Side-chain replacements in a nanobody against ActVB

The target was the flavin reductase ActVB from Actinomycetes: MQRLQSETDLVPIFKEAMASLAASVTLATSLDEDGEPVGFAASTVISVSMDPPLLLVCQDKSARTHPIFSTCSEFAINLLNEEQRDLAVHFSTPGAKRFAETGFIAGRGGVPVHPDALARVHCGRERTIDAGDHTILLGRVREVDTCDGRPLIYQERGFHRIERVPKVTSDRTKSLRRQPGESVVG

The starting nanobody, with both chains numbered sequentially: DVQLVESGGGLVNPGGSLRLSCAASGRTFSKAQMGWFRQAPGKEREFVVAIWPSGTTIDAVSLEGRFTISRDNAKNTVYLQINSLRPEDTAVYYCASVYGYGFFYEHKESDFDYWGQGTLVTVSS

Structure prediction before any mutation:
Amino acid sequence: MQRLQSETDLVPIFKEAMASLAASVTLATSLDEDGEPVGFAASTVISVSMDPPLLLVCQDKSARTHPIFSTCSEFAINLLNEEQRDLAVHFSTPGAKRFAETGFIAGRGGVPVHPDALARVHCGRERTIDAGDHTILLGRVREVDTCDGRPLIYQERGFHRIERVPKVTSDRTKSLRRQPGESVVG
Amino acid sequence: DVQLVESGGGLVNPGGSLRLSCAASGRTFSKAQMGWFRQAPGKEREFVVAIWPSGTTIDAVSLEGRFTISRDNAKNTVYLQINSLRPEDTAVYYCASVYGYGFFYEHKESDFDYWGQGTLVTVSS
């Protein structure tokens, strides 16, 4: 069992633990002050409240779009489906044009949304919270569209699909008991 | 901790090809995302290519597909194949790695935690 020895030892171990935490891949999108589309990829979206309806997403303070999301009035969360891995990778690619020929359309308030995403959640920016090297962006949910599909997952430093855990039925409870091998032929 | 050692740099003619290697040690290589950056004289360090543990790759759009990254987890080594070399490719090439925990990457310099010392590639006529 590995022991924590200091704060410098803590961060690598914490990163290993968090790498095992499976999360849906999202794209957060908005408009800059010139009305041009902006966005970043995140795996940190959490529902916060239903009354009022709130979610959060965390953004690295070093992200190129951080100043925009810290002052925008609206943003959207695009919950990616399992077929959208290449779109997620594209958002992480330096120099890539994130919104040219990538399928986004104008949503509420002109904020880009992706029609193929599993969900498109439009938020007003409720507030921001300083949290170390990240900013927590708290959003007031104002409009939601969904469609059928399965989520794109990030876990263990890679992209995954989900699979339902098989349920053991009563017809299969005998398979949970190991029996010694026996020949029946008399 | 993690050590990254680049090799394979040198003087090459325009239109030529070169393969750089980066040997890694210190932590489980197969769990690292690996990348290559370069720094031309008088310029900022810029992203070239990256590869996830899964083998998924990206490259900077401006490089027109001339740079290919690959990894050999059995040898704890990542490679950079550079084709159709041009004088503007002259730079120190750096291997970098990160053991990520979520999907937040823009593949900028600050996204990578560990760096090699670099290997110089010079393209001349």

Every structure here was computed, and each reported effect rests on a model's score for the predicted interface, not on a measurement.

The first candidate, W52V in CDR2, was far inferior to the starting design by the score. The tryptophan had rested against the target's V89 and Y154 and hydrogen-bonded to Y154. Valine only grazed the target's R157, probably being too short to span the gap. The starting design remained the incumbent.

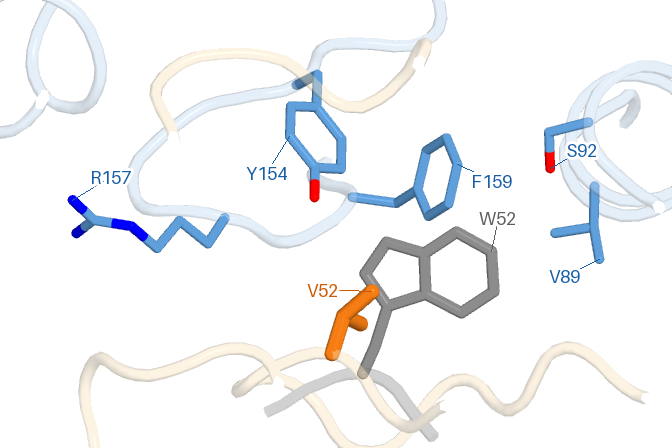
W52V near target V89, Y154 and R157, with the old side chain gray, the new one orange and target residues blue. These views use one predicted model apiece and draw its polar contacts as dashes; a bond that most other predictions lack is treated as absent in the text.

H107L, in CDR3, gave a poorer predicted binder and was dropped. Histidine had lain against the target's S92 and P94 and hydrogen-bonded to the S92 backbone. Leucine kept only a backbone-to-backbone bond with S92, and the binder's F103 shifted its contacts. A polar side chain may better suit a spot with an exposed backbone group.

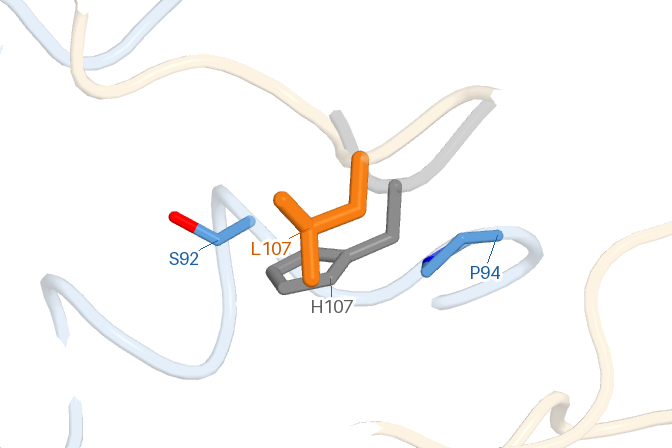
H107L beside target S92 and P94.

G100D, also in CDR3, was predicted to boost binding. Glycine had offered just a backbone hydrogen bond to the target's R157. Aspartate preserved it, nestled against R157 and the target's Y154, and hydrogen-bonded to the tyrosine. A carboxylate is a natural fit beside a hydroxyl and a positive charge, which likely explains the gain. This candidate became the incumbent.

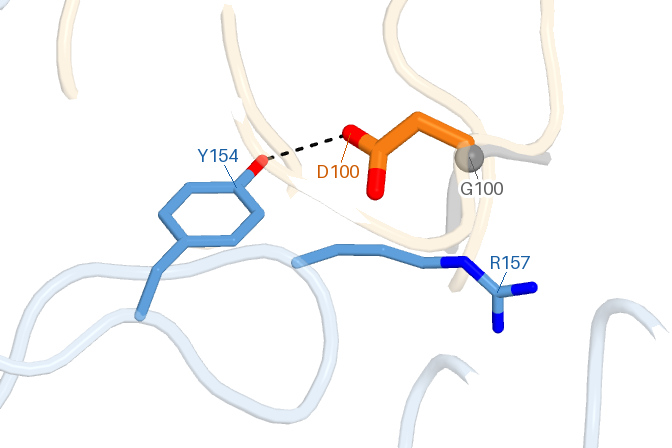
G100D with target Y154 and R157.

Pairing K31R in CDR1 with Y101V in CDR3 produced a much poorer predicted binder. The lysine had formed a salt bridge with the target's E16, and the tyrosine had leaned on K15 and M18 in the same helix. The model could not place this candidate reliably, so neither replacement could be singled out, and both were discarded.

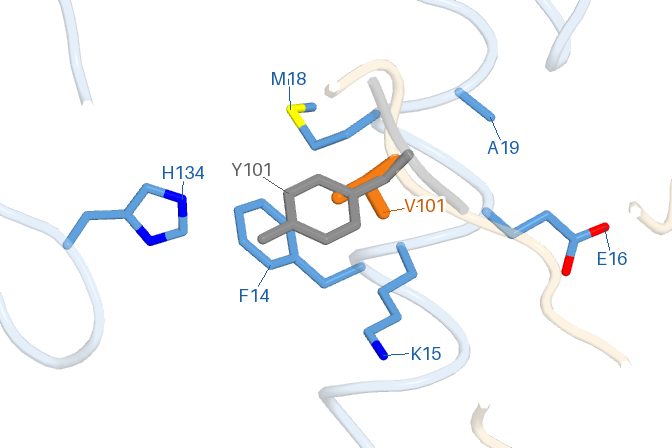
Y101V near target K15, E16, M18 and A19.

W52D was predicted to diminish binding sharply and was not kept. Aspartate merely brushed the target's Y154 and R157, giving up the tryptophan's hold on V89 and Y154. The binder's D100 lost Y154 too, suggesting that the large ring also helped position its neighbors.

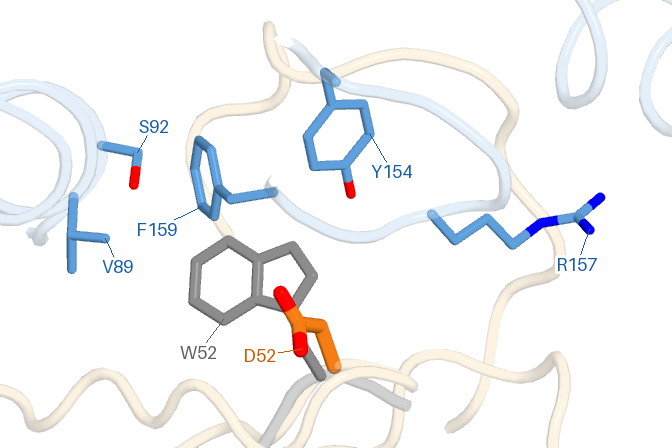
W52D among target V89, Y154 and R157.

With Y101A, the candidate was far inferior by the score, and the incumbent stood. Alanine lost the tyrosine's contacts with target K15 and M18. Nearby, the binder's D100 let go of target Y154, and its F103 lost a backbone bond to target S43. The tyrosine seemed to brace this whole stretch of CDR3.

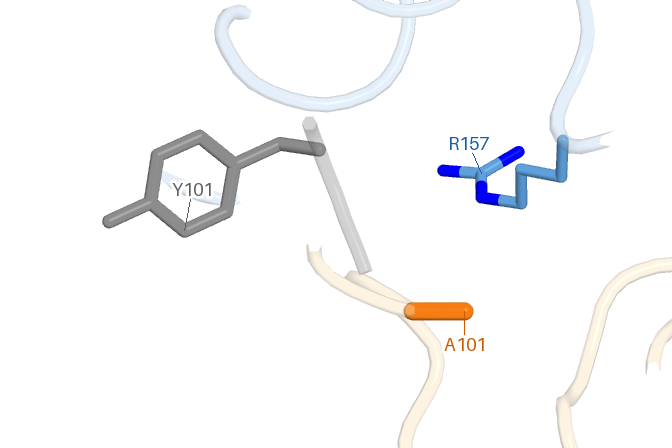
Y101A with target R157, the old binder overlaid on the new pose.

T56I in CDR2 and F104R in CDR3 together made a better predicted binder. Isoleucine exchanged threonine's hydrogen bond to target R85 for nonpolar contact with R85 and F159. Arginine hydrogen-bonded to target H134, where phenylalanine had only skimmed A41, A42 and H134. Either the added hydrophobic surface or the long polar reach could have helped, and both replacements joined D100 in the new incumbent.

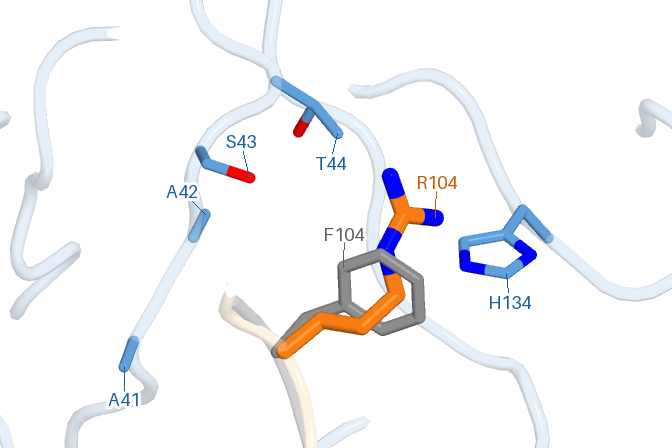
F104R near target A41, A42 and H134.

The CDR3 pair H107L and K108Y was predicted to diminish binding greatly. Leucine stayed against target P94 but lacked histidine's bond to the S92 backbone. Tyrosine lay against target R64, abandoning lysine's hydrogen bond to S62, and the binder's D100 lost target Y154. H107L had already been unfavorable in an earlier background, so the share due to K108Y was unclear. Neither was retained.

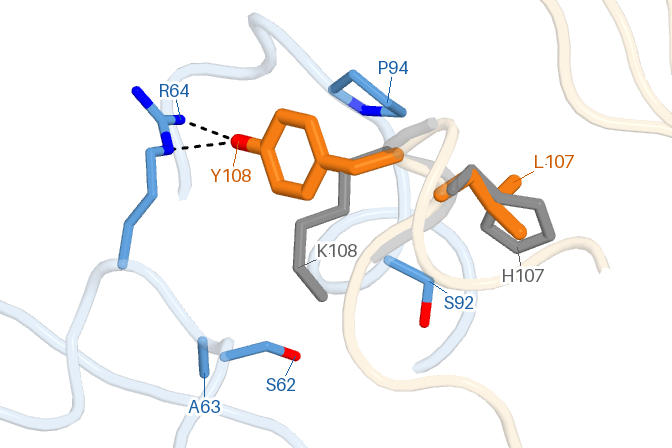
K108Y and H107L with target S62, R64, S92 and P94.

Y105P, in CDR3, proved inferior by the score and was set aside. The tyrosine had hardly met target S92, whereas proline settled against target A41. However, the binder's F103 lost its backbone-to-backbone bond with target S43. Proline's rigid ring may have distorted the loop at a cost greater than the new contact repaid.

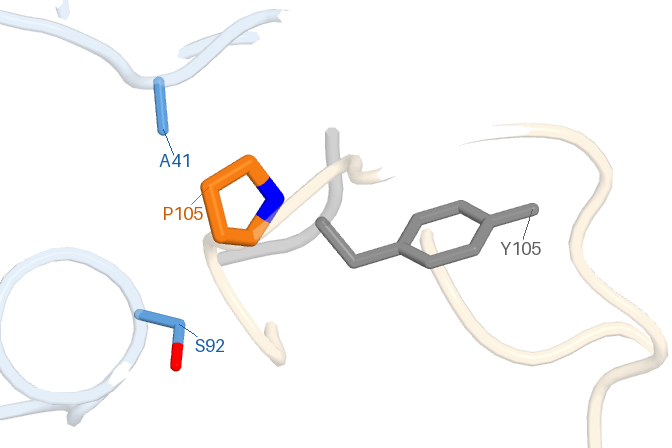
Y105P between target A41 and S92.

A far poorer predicted binder came from F103E with E106Q, both in CDR3. The phenylalanine had filled a pocket lined by the target's V25, A41, A88, S92, Y154 and F159, while the glutamate had touched target A63 and formed a salt bridge with R98. No dependable binding arrangement emerged. Burying a charge in that largely nonpolar pocket was a plausible cause, though the replacements were not separated. The incumbent held.

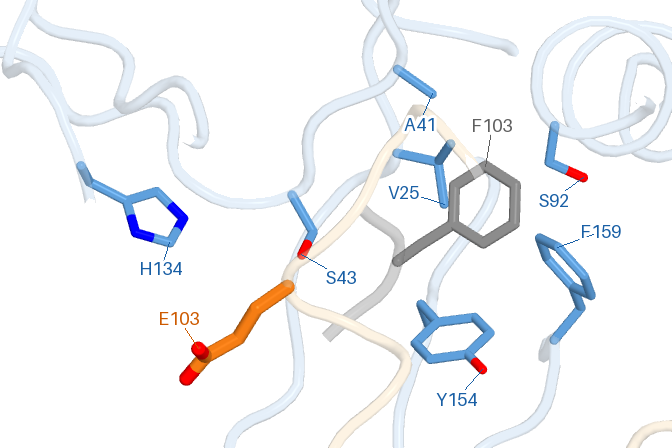
F103E overlaid on the earlier design's pose, with target V25, A41, Y154 and F159.

F103G alone was predicted to diminish binding severely and was rejected. Again the model found no convincing placement. Glycine could in principle still make the backbone bonds to target S43, but it had nothing to fill the pocket, pointing to the phenyl ring as an anchor.

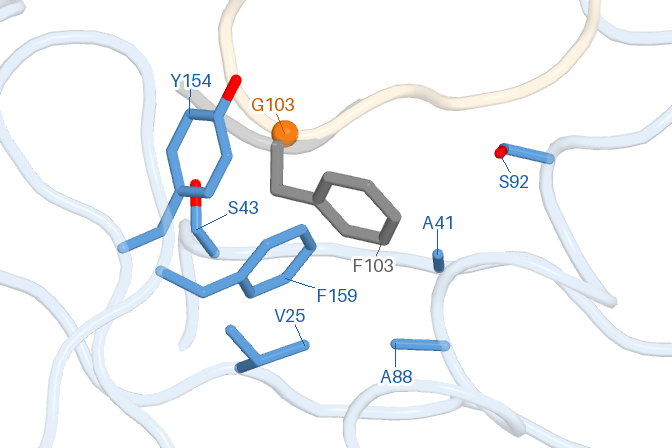
F103G overlaid on the earlier design's pose, with target V25, A41, S43, Y154 and F159.

Combining W52D with the reversion D100G was far inferior by the score, and neither went forward. Both original side chains had hydrogen-bonded to and rested against target Y154, and without them the predicted arrangement was unreliable. This agreed with the earlier single replacements at each position.

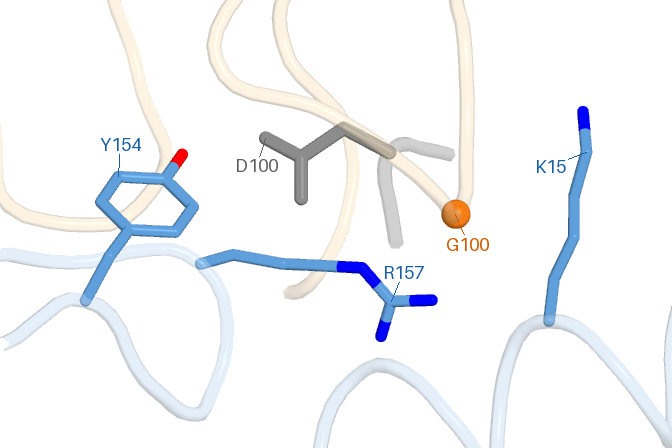
D100G overlaid on the earlier design's pose, with target K15, Y154 and R157.

Y101G yielded a much poorer predicted binder, leaving the incumbent in place. Glycine made only glancing contact with target K15 and M18, where the ring had sat, and the binder's D100 again lost target Y154. As with alanine, removing the bulk appeared to unsettle the adjoining loop.

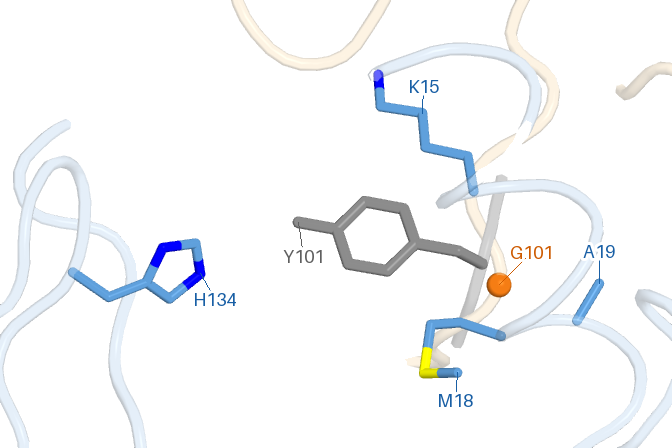
Y101G near target K15, M18 and A19.

H107N left predicted binding essentially unchanged, so histidine stayed. Asparagine reproduced both the hydrogen bond to the target's S92 backbone and the contact with P94. Set beside leucine, this suggested that a hydrogen-bonding side chain mattered more here than the ring itself.

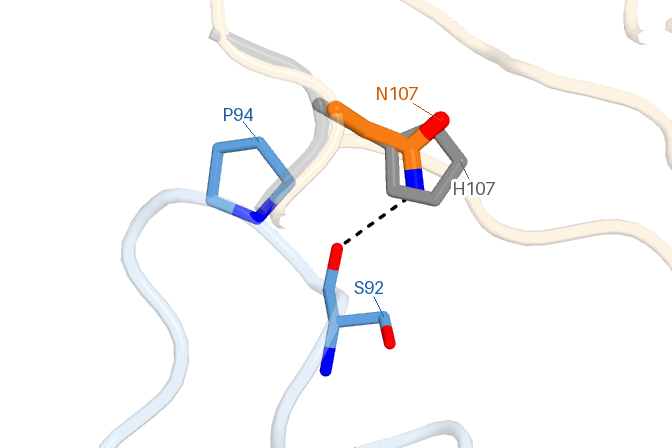
H107N beside target S92 and P94.

R27E, in CDR1, was about level with the incumbent by the score and was not adopted. Arginine's salt bridge to target E16 disappeared, and glutamate found no lasting partner. That bridge apparently contributed little, as is common for charge pairs exposed to water.

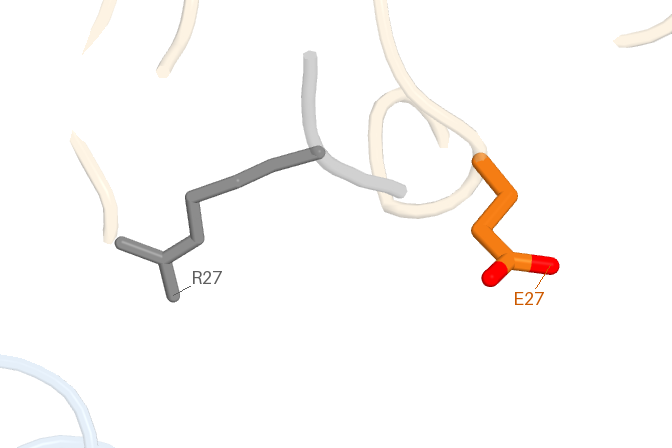
R27E, the old binder overlaid on the new pose, with no target residue near enough to draw.

D113E, in CDR3, made no appreciable difference to predicted binding, and aspartate was kept. The longer glutamate maintained the salt bridge to target K15, whose flexible side chain could presumably accommodate either acid.

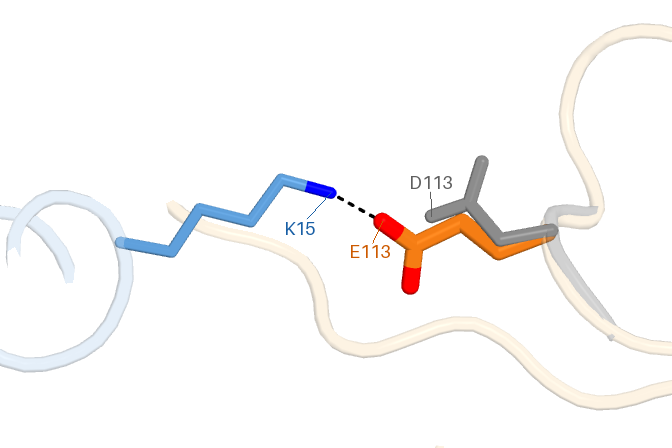
D113E with target K15.

W52H was predicted to diminish binding substantially and was discarded. Histidine kept the hydrogen bond and contact with target Y154 and also met R157, but it lost V89. The binder's D100, meanwhile, no longer lay against either Y154 or R157. Since valine and aspartate had fared badly too, the position seemed to need the indole's full size, beyond a hydrogen bond alone.

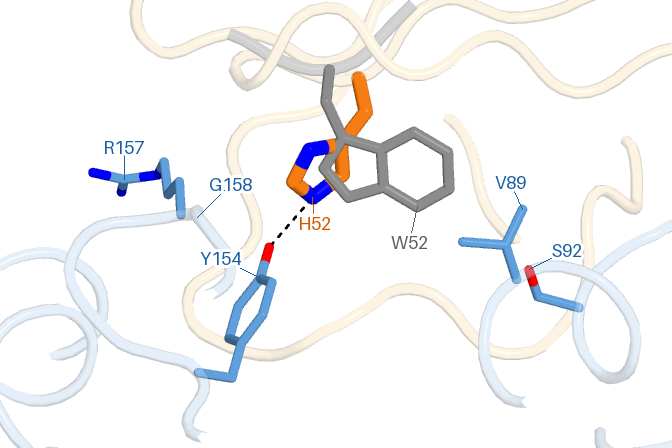
W52H among target V89, Y154 and R157.

The best design carried T56I, G100D and F104R. It was far superior to the start by the score, and its interface was modelled with confidence: DVQLVESGGGLVNPGGSLRLSCAASGRTFSKAQMGWFRQAPGKEREFVVAIWPSGITIDAVSLEGRFTISRDNAKNTVYLQINSLRPEDTAVYYCASVYDYGFRYEHKESDFDYWGQGTLVTVSS

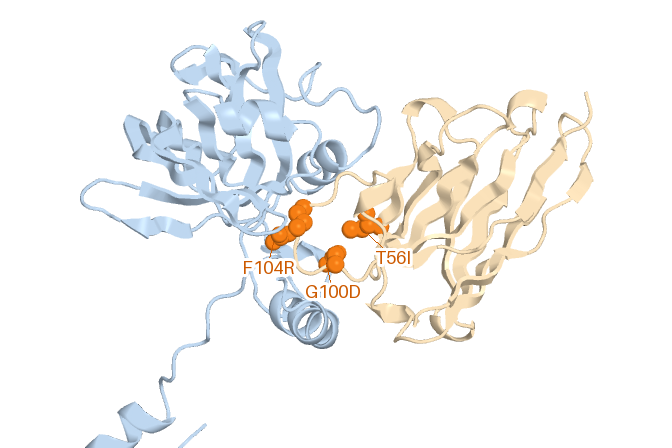
The final complex, with the target pale blue, the binder pale orange and side chains differing from the start as orange spheres.

The predictions favored an interface carried by large aromatic side chains on the binder: F103 in the pocket around target V25, A41, Y154 and F159, W52 across target V89 and Y154, and Y101 against target K15 and M18. Around this core, they preferred aspartate at binder position 100 beside target Y154 and R157, and histidine or asparagine at 107 for the target's S92 backbone. Nonpolar I56 by target F159 and polar R104 by target H134 were supported only as a pair.

The model tolerated a charge reversal at binder position 27 and either acid at 113. It disfavored shrinking the aromatic anchors, leucine at 107 and proline at 105. Many of the poorer predicted binders also lost the link from binder D100 to target Y154, or the backbone pairing from binder F103 to target S43, so the predictions favored replacements that left both intact.